Designing a minibinder for a PqqD family protein from Cytophagales

Target sequence: MFNIFKKKPKEVPPFHELEKSEQKDQFFKRLSQWDWLDSDTIHVIDRNAPRMITMDPWPQLVFLSAKGQITISEFVYEMVGKYGRSQTVPEELDVIVLDTIDRLINEGLIALLNEQEVLPYYIDLPTSMQEKEKAERLMIRDNFLKK

Starting binder sequence: SYKEKTPEVVRKILEDEEVRKDKEFLRHLKAVLELYIIYLEEALEEDPDNEDIRDKYEKFKEILEYVKYLLSQ

Predicted structure:
Amino acid sequence: MFNIFKKKPKEVPPFHELEKSEQKDQFFKRLSQWDWLDSDTIHVIDRNAPRMITMDPWPQLVFLSAKGQITISEFVYEMVGKYGRSQTVPEELDVIVLDTIDRLINEGLIALLNEQEVLPYYIDLPTSMQEKEKAERLMIRDNFLKK
Amino acid sequence: SYKEKTPEVVRKILEDEEVRKDKEFLRHLKAVLELYIIYLEEALEEDPDNEDIRDKYEKFKEILEYVKYLLSQ
């Protein structure tokens, strides 16, 4: 059987830093409200600074994926799936993700979880898609908004 | 990297005629500004003498009124 015309199979790096990470099986969730600024970029409202910010593509992708539903390991392998058969998956992909997550945690924009959690309504949806009165009521109930 | 959208940055964005005509963009910006202004108010209640927060609050309130004006046209 000759497969000389077959494309190279996708290689998955060994991800040594992911395998060593004590956090790899933790879930992660965003802590800040957000909306689309344009088709490619979000604003994030960091209520603790306070500041309204945009992010580089990797932090933005991590922030948007931070729904409390997948682990860091699951996210890394989901990113592998974004590479086509003719593309090489970076060997440092796990380092990029781990560093990005660490930086977002240090900024107070995401948190790690031992179990899955559902995001609050006012964190989950883009701010412009929310019913304002419902969002405000839930934020007050949760002590996310003082008044 | 993270980049703060200061009042000056947002004003410069709104100088673009195509942006001022984009109602969807303006609705998204309005929603975010309304929320951000609430947090600026809370921060001023905790630190009334913070001139940086007060400056942002006053300028973003002016920007919000301008965005509302653009949406009303």

Every structure and outcome here is a computed prediction, not a laboratory measurement.

True or false: K3Q in the binder's strand is predicted to cost it some binding. False; predicted binding is retained. Lysine and glutamine make the same backbone hydrogen bond with target Thr54, which probably makes the side chain secondary. Binder Lys5 also gains a hydrogen bond to Thr54, without evident benefit. The starting design remains the template, the best design so far, on which each trial builds.

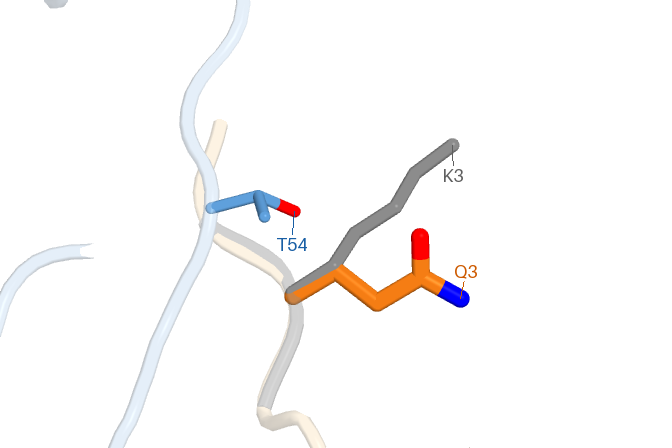
K3Q beside target Thr54, with the old side chain gray, the new one orange and the target blue. Only one of the repeated predictions is pictured each time, with dashes for its possible hydrogen bonds; some don't hold up in repeat predictions, and the text doesn't count them.

Do E4D and K5L render the binder less effective? Yes, far less effective in the prediction. In the strand, the shorter Asp4 hardly reaches target Arg51, against which Glu4 rests. In the adjoining loop, Leu5 keeps the backbone bond to target Met52 and adds contact with His43 and Ile53. Withdrawing an acidic side chain from arginine may hurt, but either mutation could be responsible. Neither is kept.

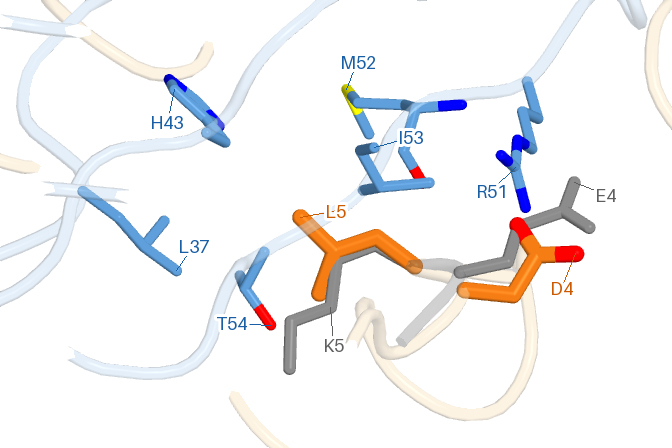
E4D and K5L with target His43, Arg51, Met52, Ile53 and Thr54.

What is the expected outcome of I53R and K56R in the binder's fourth helix? Probably diminished binding. Arg53 lies against target Pro50 and hydrogen bonds to the backbone of target Ala49, where isoleucine only grazes the proline. However, Arg56 loses the bond that Lys56 makes to the Pro50 backbone, a loss that may outweigh the additions. The template stands.

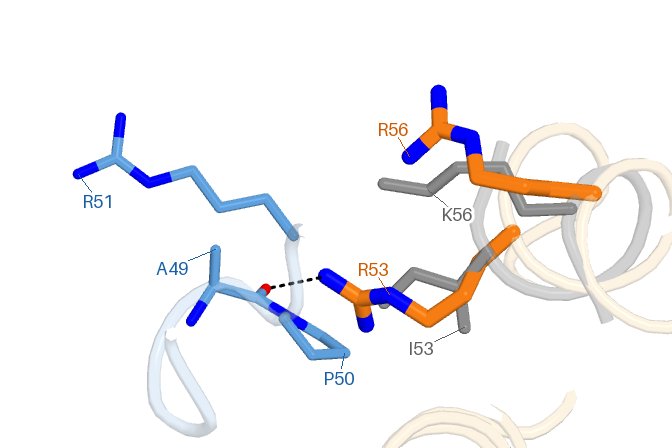
I53R and K56R with target Ala49, Pro50 and Arg51.

Can you tell whether K5Q improves affinity for the target? Yes, predicted affinity improves. Gln5 preserves the loop's backbone bond to target Met52 and its packing against Met52 and Thr54, while adding contact with target Ile53 and a hydrogen bond to Thr54. An uncharged side chain may fit this strand edge better than lysine does. K5Q enters the template.

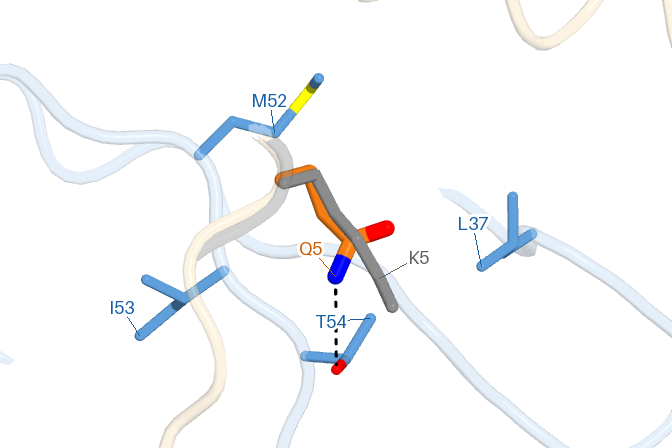
K5Q with target Leu37, Met52, Ile53 and Thr54.

True or false: V32I and Y39V in the third helix would cost the binder some binding. False; it is predicted to gain binding. The larger Ile32 retains target Asp35, Ile45 and Met52 and also reaches Trp34, plausibly filling a mostly hydrophobic patch better. Val39 keeps target Ile45 and Arg47 but gives up Leu145 and the tyrosine's hydrogen bond to Gln33. Nearby, binder Glu42 gains a salt bridge with target Arg47. The credit cannot be divided, and both mutations are carried forward.

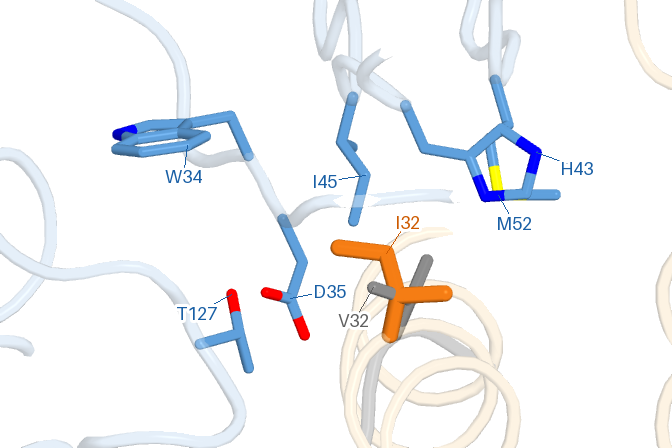
V32I with target Trp34, Asp35, Ile45 and Met52.

Do L35I and V39Y, both in the third helix, make the binder less effective? No; it is modelled as about equally effective. Ile35 keeps target Ile45 but loses Gln33 and Thr127. The restored Tyr39 hydrogen bonds to target Gln33 and reaches Phe144 and Leu145, while binder Glu42 loses its salt bridge. Gains and losses may cancel, and the template is unchanged.

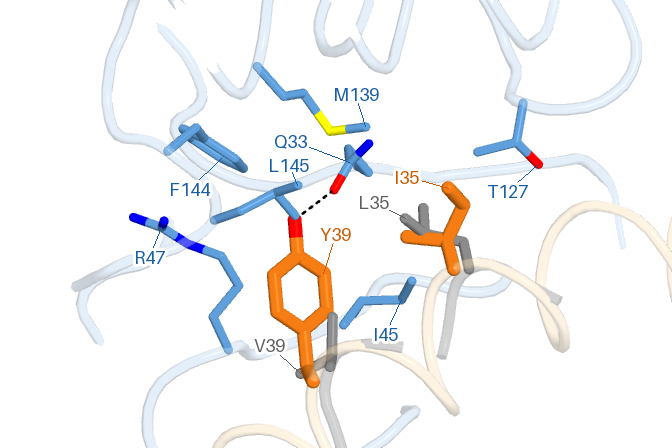
L35I and V39Y with target Gln33, Ile45, Arg47, Thr127, Phe144 and Leu145.

What is the expected outcome of Y2I in the binder's strand? Probably weaker binding. Tyr2 spreads across target Ile53, Met55, Leu104 and Glu107, whereas isoleucine reaches only Ile53 and Glu107. A flat ring seems to cover this surface better than a compact, branched side chain. Tyr2 stays.

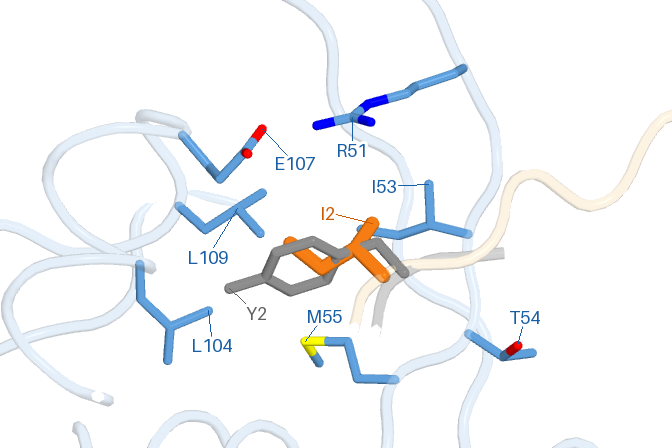
Y2I with target Ile53, Met55, Leu104 and Glu107.

Would E34I and L40Y in the third helix improve affinity? No, predicted affinity drops sharply. Ile34 cannot form the glutamate's salt bridge with target Lys132. Tyr40 settles against target Pro50 and Met52, yet binder His28 loses its hold on target Asp35. The extra packing apparently cannot replace these polar contacts, although the pairing hides each mutation's share. Both are discarded.

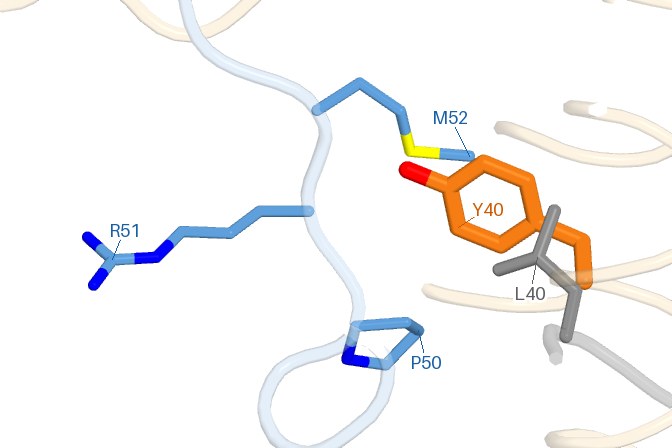
L40Y with target Pro50, Arg51 and Met52.

True or false: E4Q and Q5Y would cost the binder some binding. True, and the predicted loss is large. Gln4 still rests against target Arg51 but has no charge to complement it. Tyr5 keeps target Met52 and reaches Leu37, abandoning His43, Ile53 and Thr54, and binder Tyr36 loses its hydrogen bond to the Met52 backbone. The missing charge, the bulky ring or both may be to blame. The template stands.

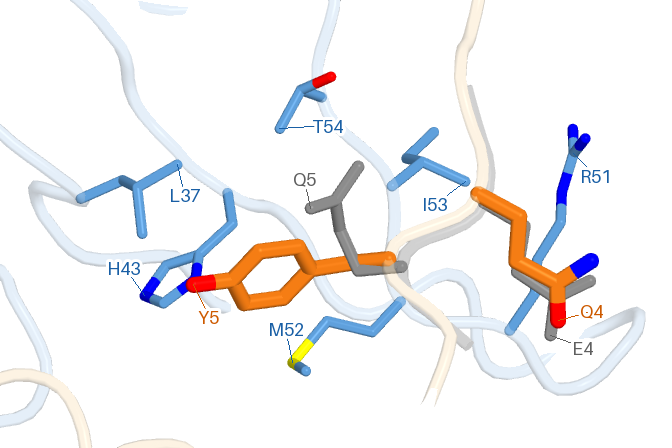
E4Q and Q5Y with target Leu37, His43, Arg51, Met52 and Thr54.

Do V39F and A43L in the third helix render the binder less effective? Yes, it is predicted to be much less effective. Phe39 trades target Ile45 for Pro50, which Leu43 also touches, as alanine does. Binder Tyr36 loses its own contact with that proline, suggesting that the larger side chains together crowd the target's loop. Neither is kept.

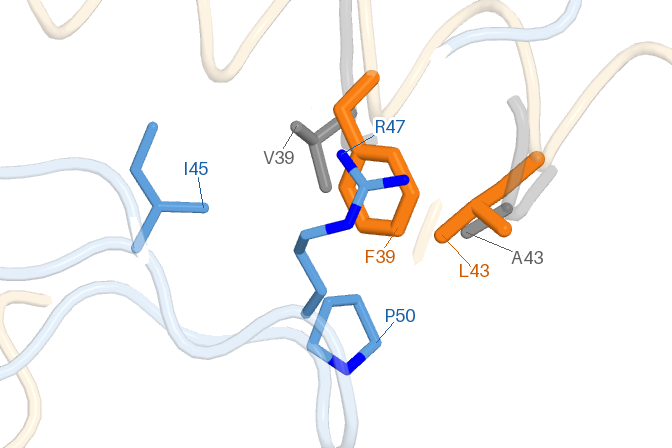
V39F and A43L with target Ile45, Arg47 and Pro50.

What binding outcome is expected from E4A and Y36W? Probably greatly diminished binding. Ala4 is too short to lie against target Arg51. In the third helix, Trp36 covers the same target residues as tyrosine (Ile45, Pro50, Arg51 and Met52) but lacks its hydrogen bond to the Met52 backbone. Either loss could matter, and the template retains Glu4 and Tyr36.

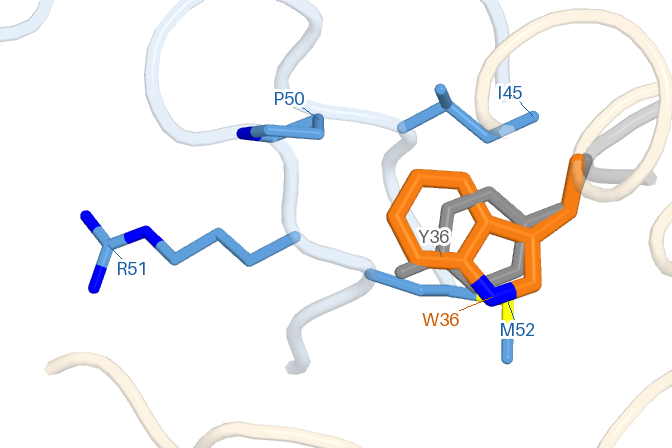
Y36W with target Ile45, Pro50, Arg51 and Met52.

Can you say whether E42Y and E46Q, late in the third helix, improve affinity? No, computed affinity is roughly steady. Salt bridges from Glu42 to target Arg47 and from Glu46 to target Lys146 disappear, while Tyr42 lies against target Leu145 and Lys146. These charge pairs may contribute little, or the ring may compensate. The template is unchanged.

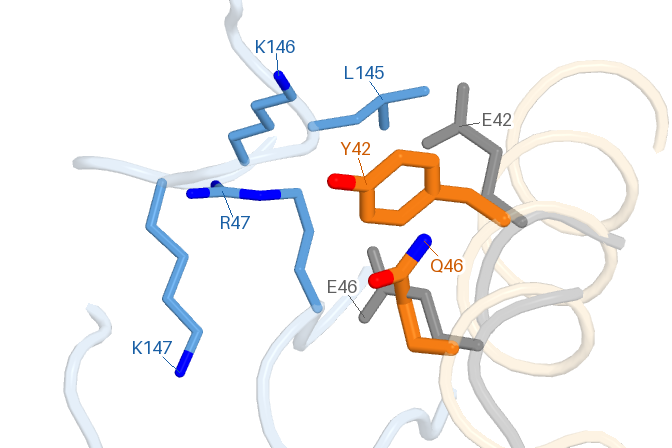
E42Y and E46Q with target Arg47, Leu145 and Lys146.

True or false: Q5I and L35I would sacrifice some binding. False; modelled binding is retained. Ile5 loses the hydrogen bond to target Thr54 but keeps the backbone pairing and still touches target His43, Met52 and Thr54. Ile35 here has the same partners as leucine. The glutamine's hydrogen bond therefore looks dispensable, but with no clear gain, neither mutation is adopted.

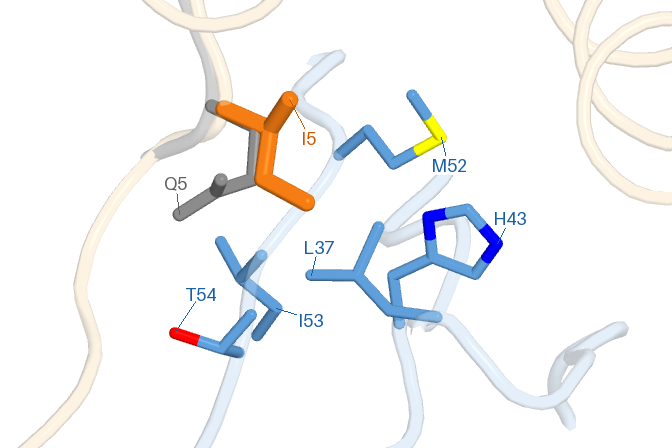
Q5I with target His43, Met52, Ile53 and Thr54.

Do Y2L and K3Q leave the binder less effective? Yes, less effective by prediction. Leu2 touches target Ile53, Met55 and Glu107 but not Leu104, and Gln3 keeps the backbone bond to target Thr54. Since K3Q alone is neutral in an earlier template, losing the ring at position 2 is the likelier cause. The template stands.

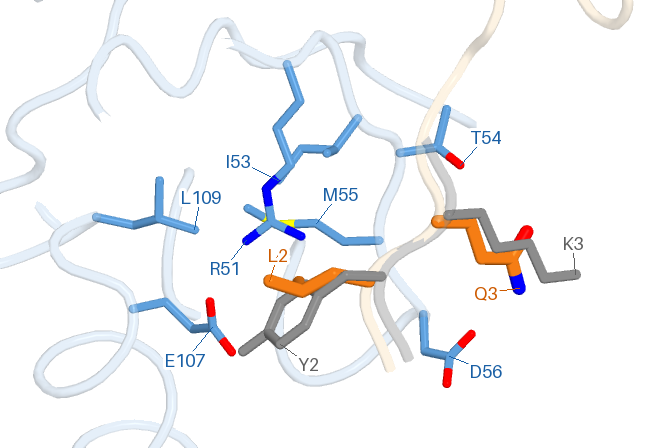
Y2L and K3Q with target Ile53, Thr54, Met55 and Glu107.

What is the expected outcome of K3E and K56R? Probably reduced binding. Glu3 still pairs with the backbone of target Thr54, and this time Arg56 keeps the bond to the target's Pro50 backbone. Binder Tyr36 slips off Pro50, but the contacts offer no clear explanation. Both lysines stay.

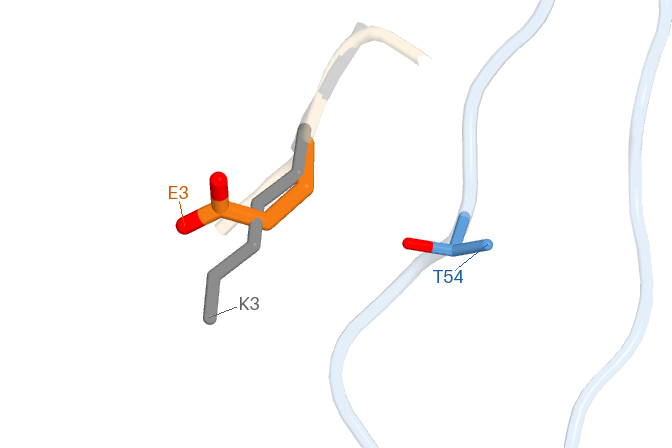
K3E beside target Thr54.

Would L33F and F60V raise affinity for the target? No, predicted affinity drops. Phe33 brings a ring against target Met52 from the third helix, while Val60 in the fourth no longer reaches it. Binder Gln5 shifts its hydrogen bond from target Thr54 to His43, and binder Phe25 leaves target Leu37. Moving the ring may unsettle the surrounding fit. Neither mutation is kept.

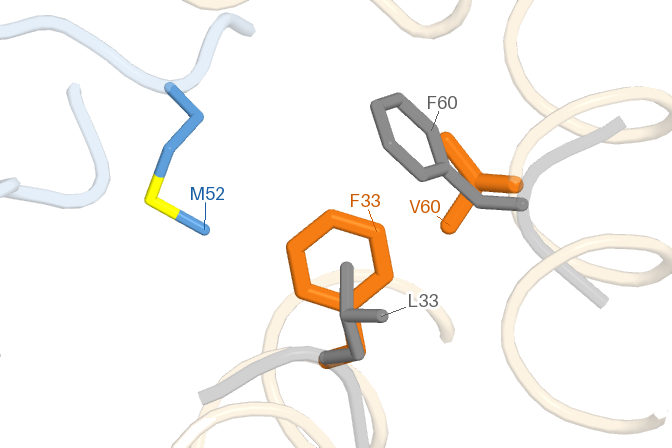
L33F and F60V with target Met52.

True or false: E34T would cost the binder some binding. True, predicted binding weakens. The short, neutral threonine only brushes target Lys132, with which glutamate forms a salt bridge. This single mutation supports the inference that the charge pair matters, in keeping with the trial containing E34I. Glu34 stays.

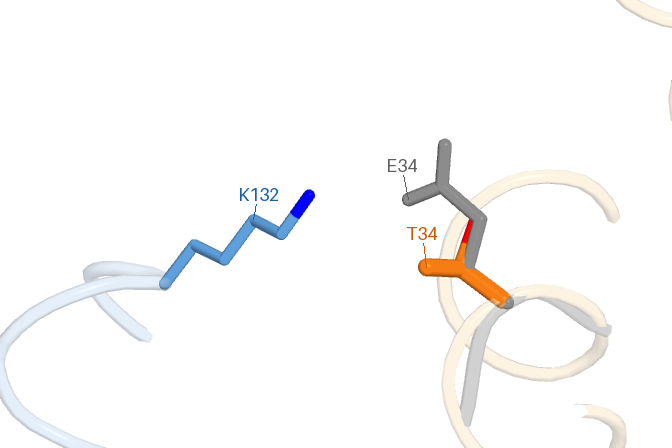
E34T beside target Lys132.

Do Y2H and L35A render the binder less effective? No, it is predicted to be more effective. His2 keeps a ring against target Ile53 and Met55, exchanges Leu104 for Pro59, and hydrogen bonds to Glu107. Ala35 largely withdraws from target Gln33, Ile45 and Thr127, while binder Ile32, Ile38 and Leu40 gain contacts with target Thr127, Leu145 and Pro50, respectively. Binder Ser1 loses a backbone bond to target Asp56, and binder Phe60 leaves target Met52. The polar ring, a better seated helix or both may explain the gain. Both mutations are kept.

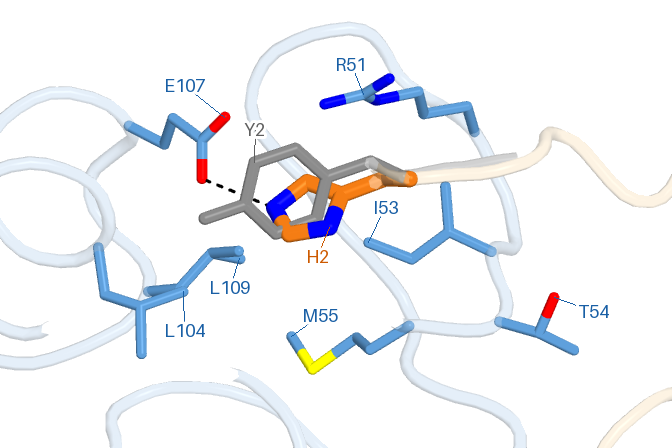
Y2H with target Ile53, Met55, Leu104 and Glu107.

The best design overall carries Y2H, K5Q, V32I, L35A and Y39V. It is predicted to bind far better than the starting design, and its interface is modelled with confidence.

Final binder sequence: SHKEQTPEVVRKILEDEEVRKDKEFLRHLKAILEAYIIVLEEALEEDPDNEDIRDKYEKFKEILEYVKYLLSQ

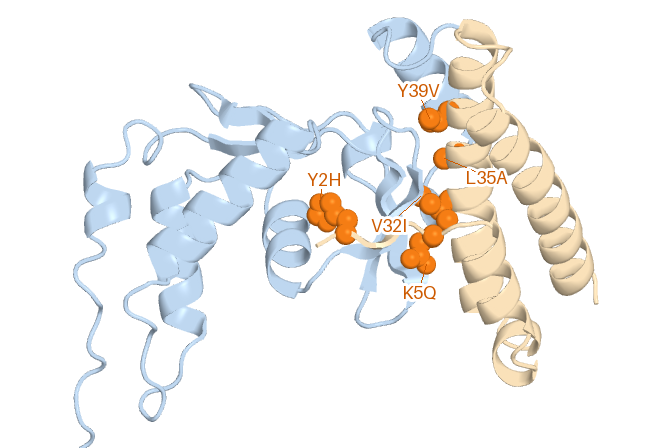
The final complex, with the target pale blue, the binder pale orange and the side chains that differ from the start as orange spheres.

Against this target, the predictions favor a short binder strand and loop whose backbone, at positions 3 and 5, pairs with target Thr54 and Met52. Position 2 does best with a ring, tyrosine or histidine, over target Ile53 and Met55. Position 5 prefers glutamine to lysine and appears to tolerate isoleucine. Glu4 beside target Arg51 looks worth keeping, since every trial replacing it fares far worse, though always alongside another mutation.

On the third helix, the favored arrangement sets Ile32 and Tyr36 against target Ile45 and Met52, His28 against target Asp35, and an acidic residue at 34 opposite target Lys132. Positions 35, 39 and 43 are small in the best design, although Tyr39 is tolerated, and the charges at 42 and 46 seem replaceable. The predictions disfavor aliphatic residues at 2, loss of the charge at 34, added bulk at 39 and 43 together, and moving the phenylalanine from 60 to 33. Leucine or tyrosine at 5, tryptophan at 36, tyrosine at 40 and arginine at 56 also deserve caution, as each appears only in pairs predicted to weaken binding.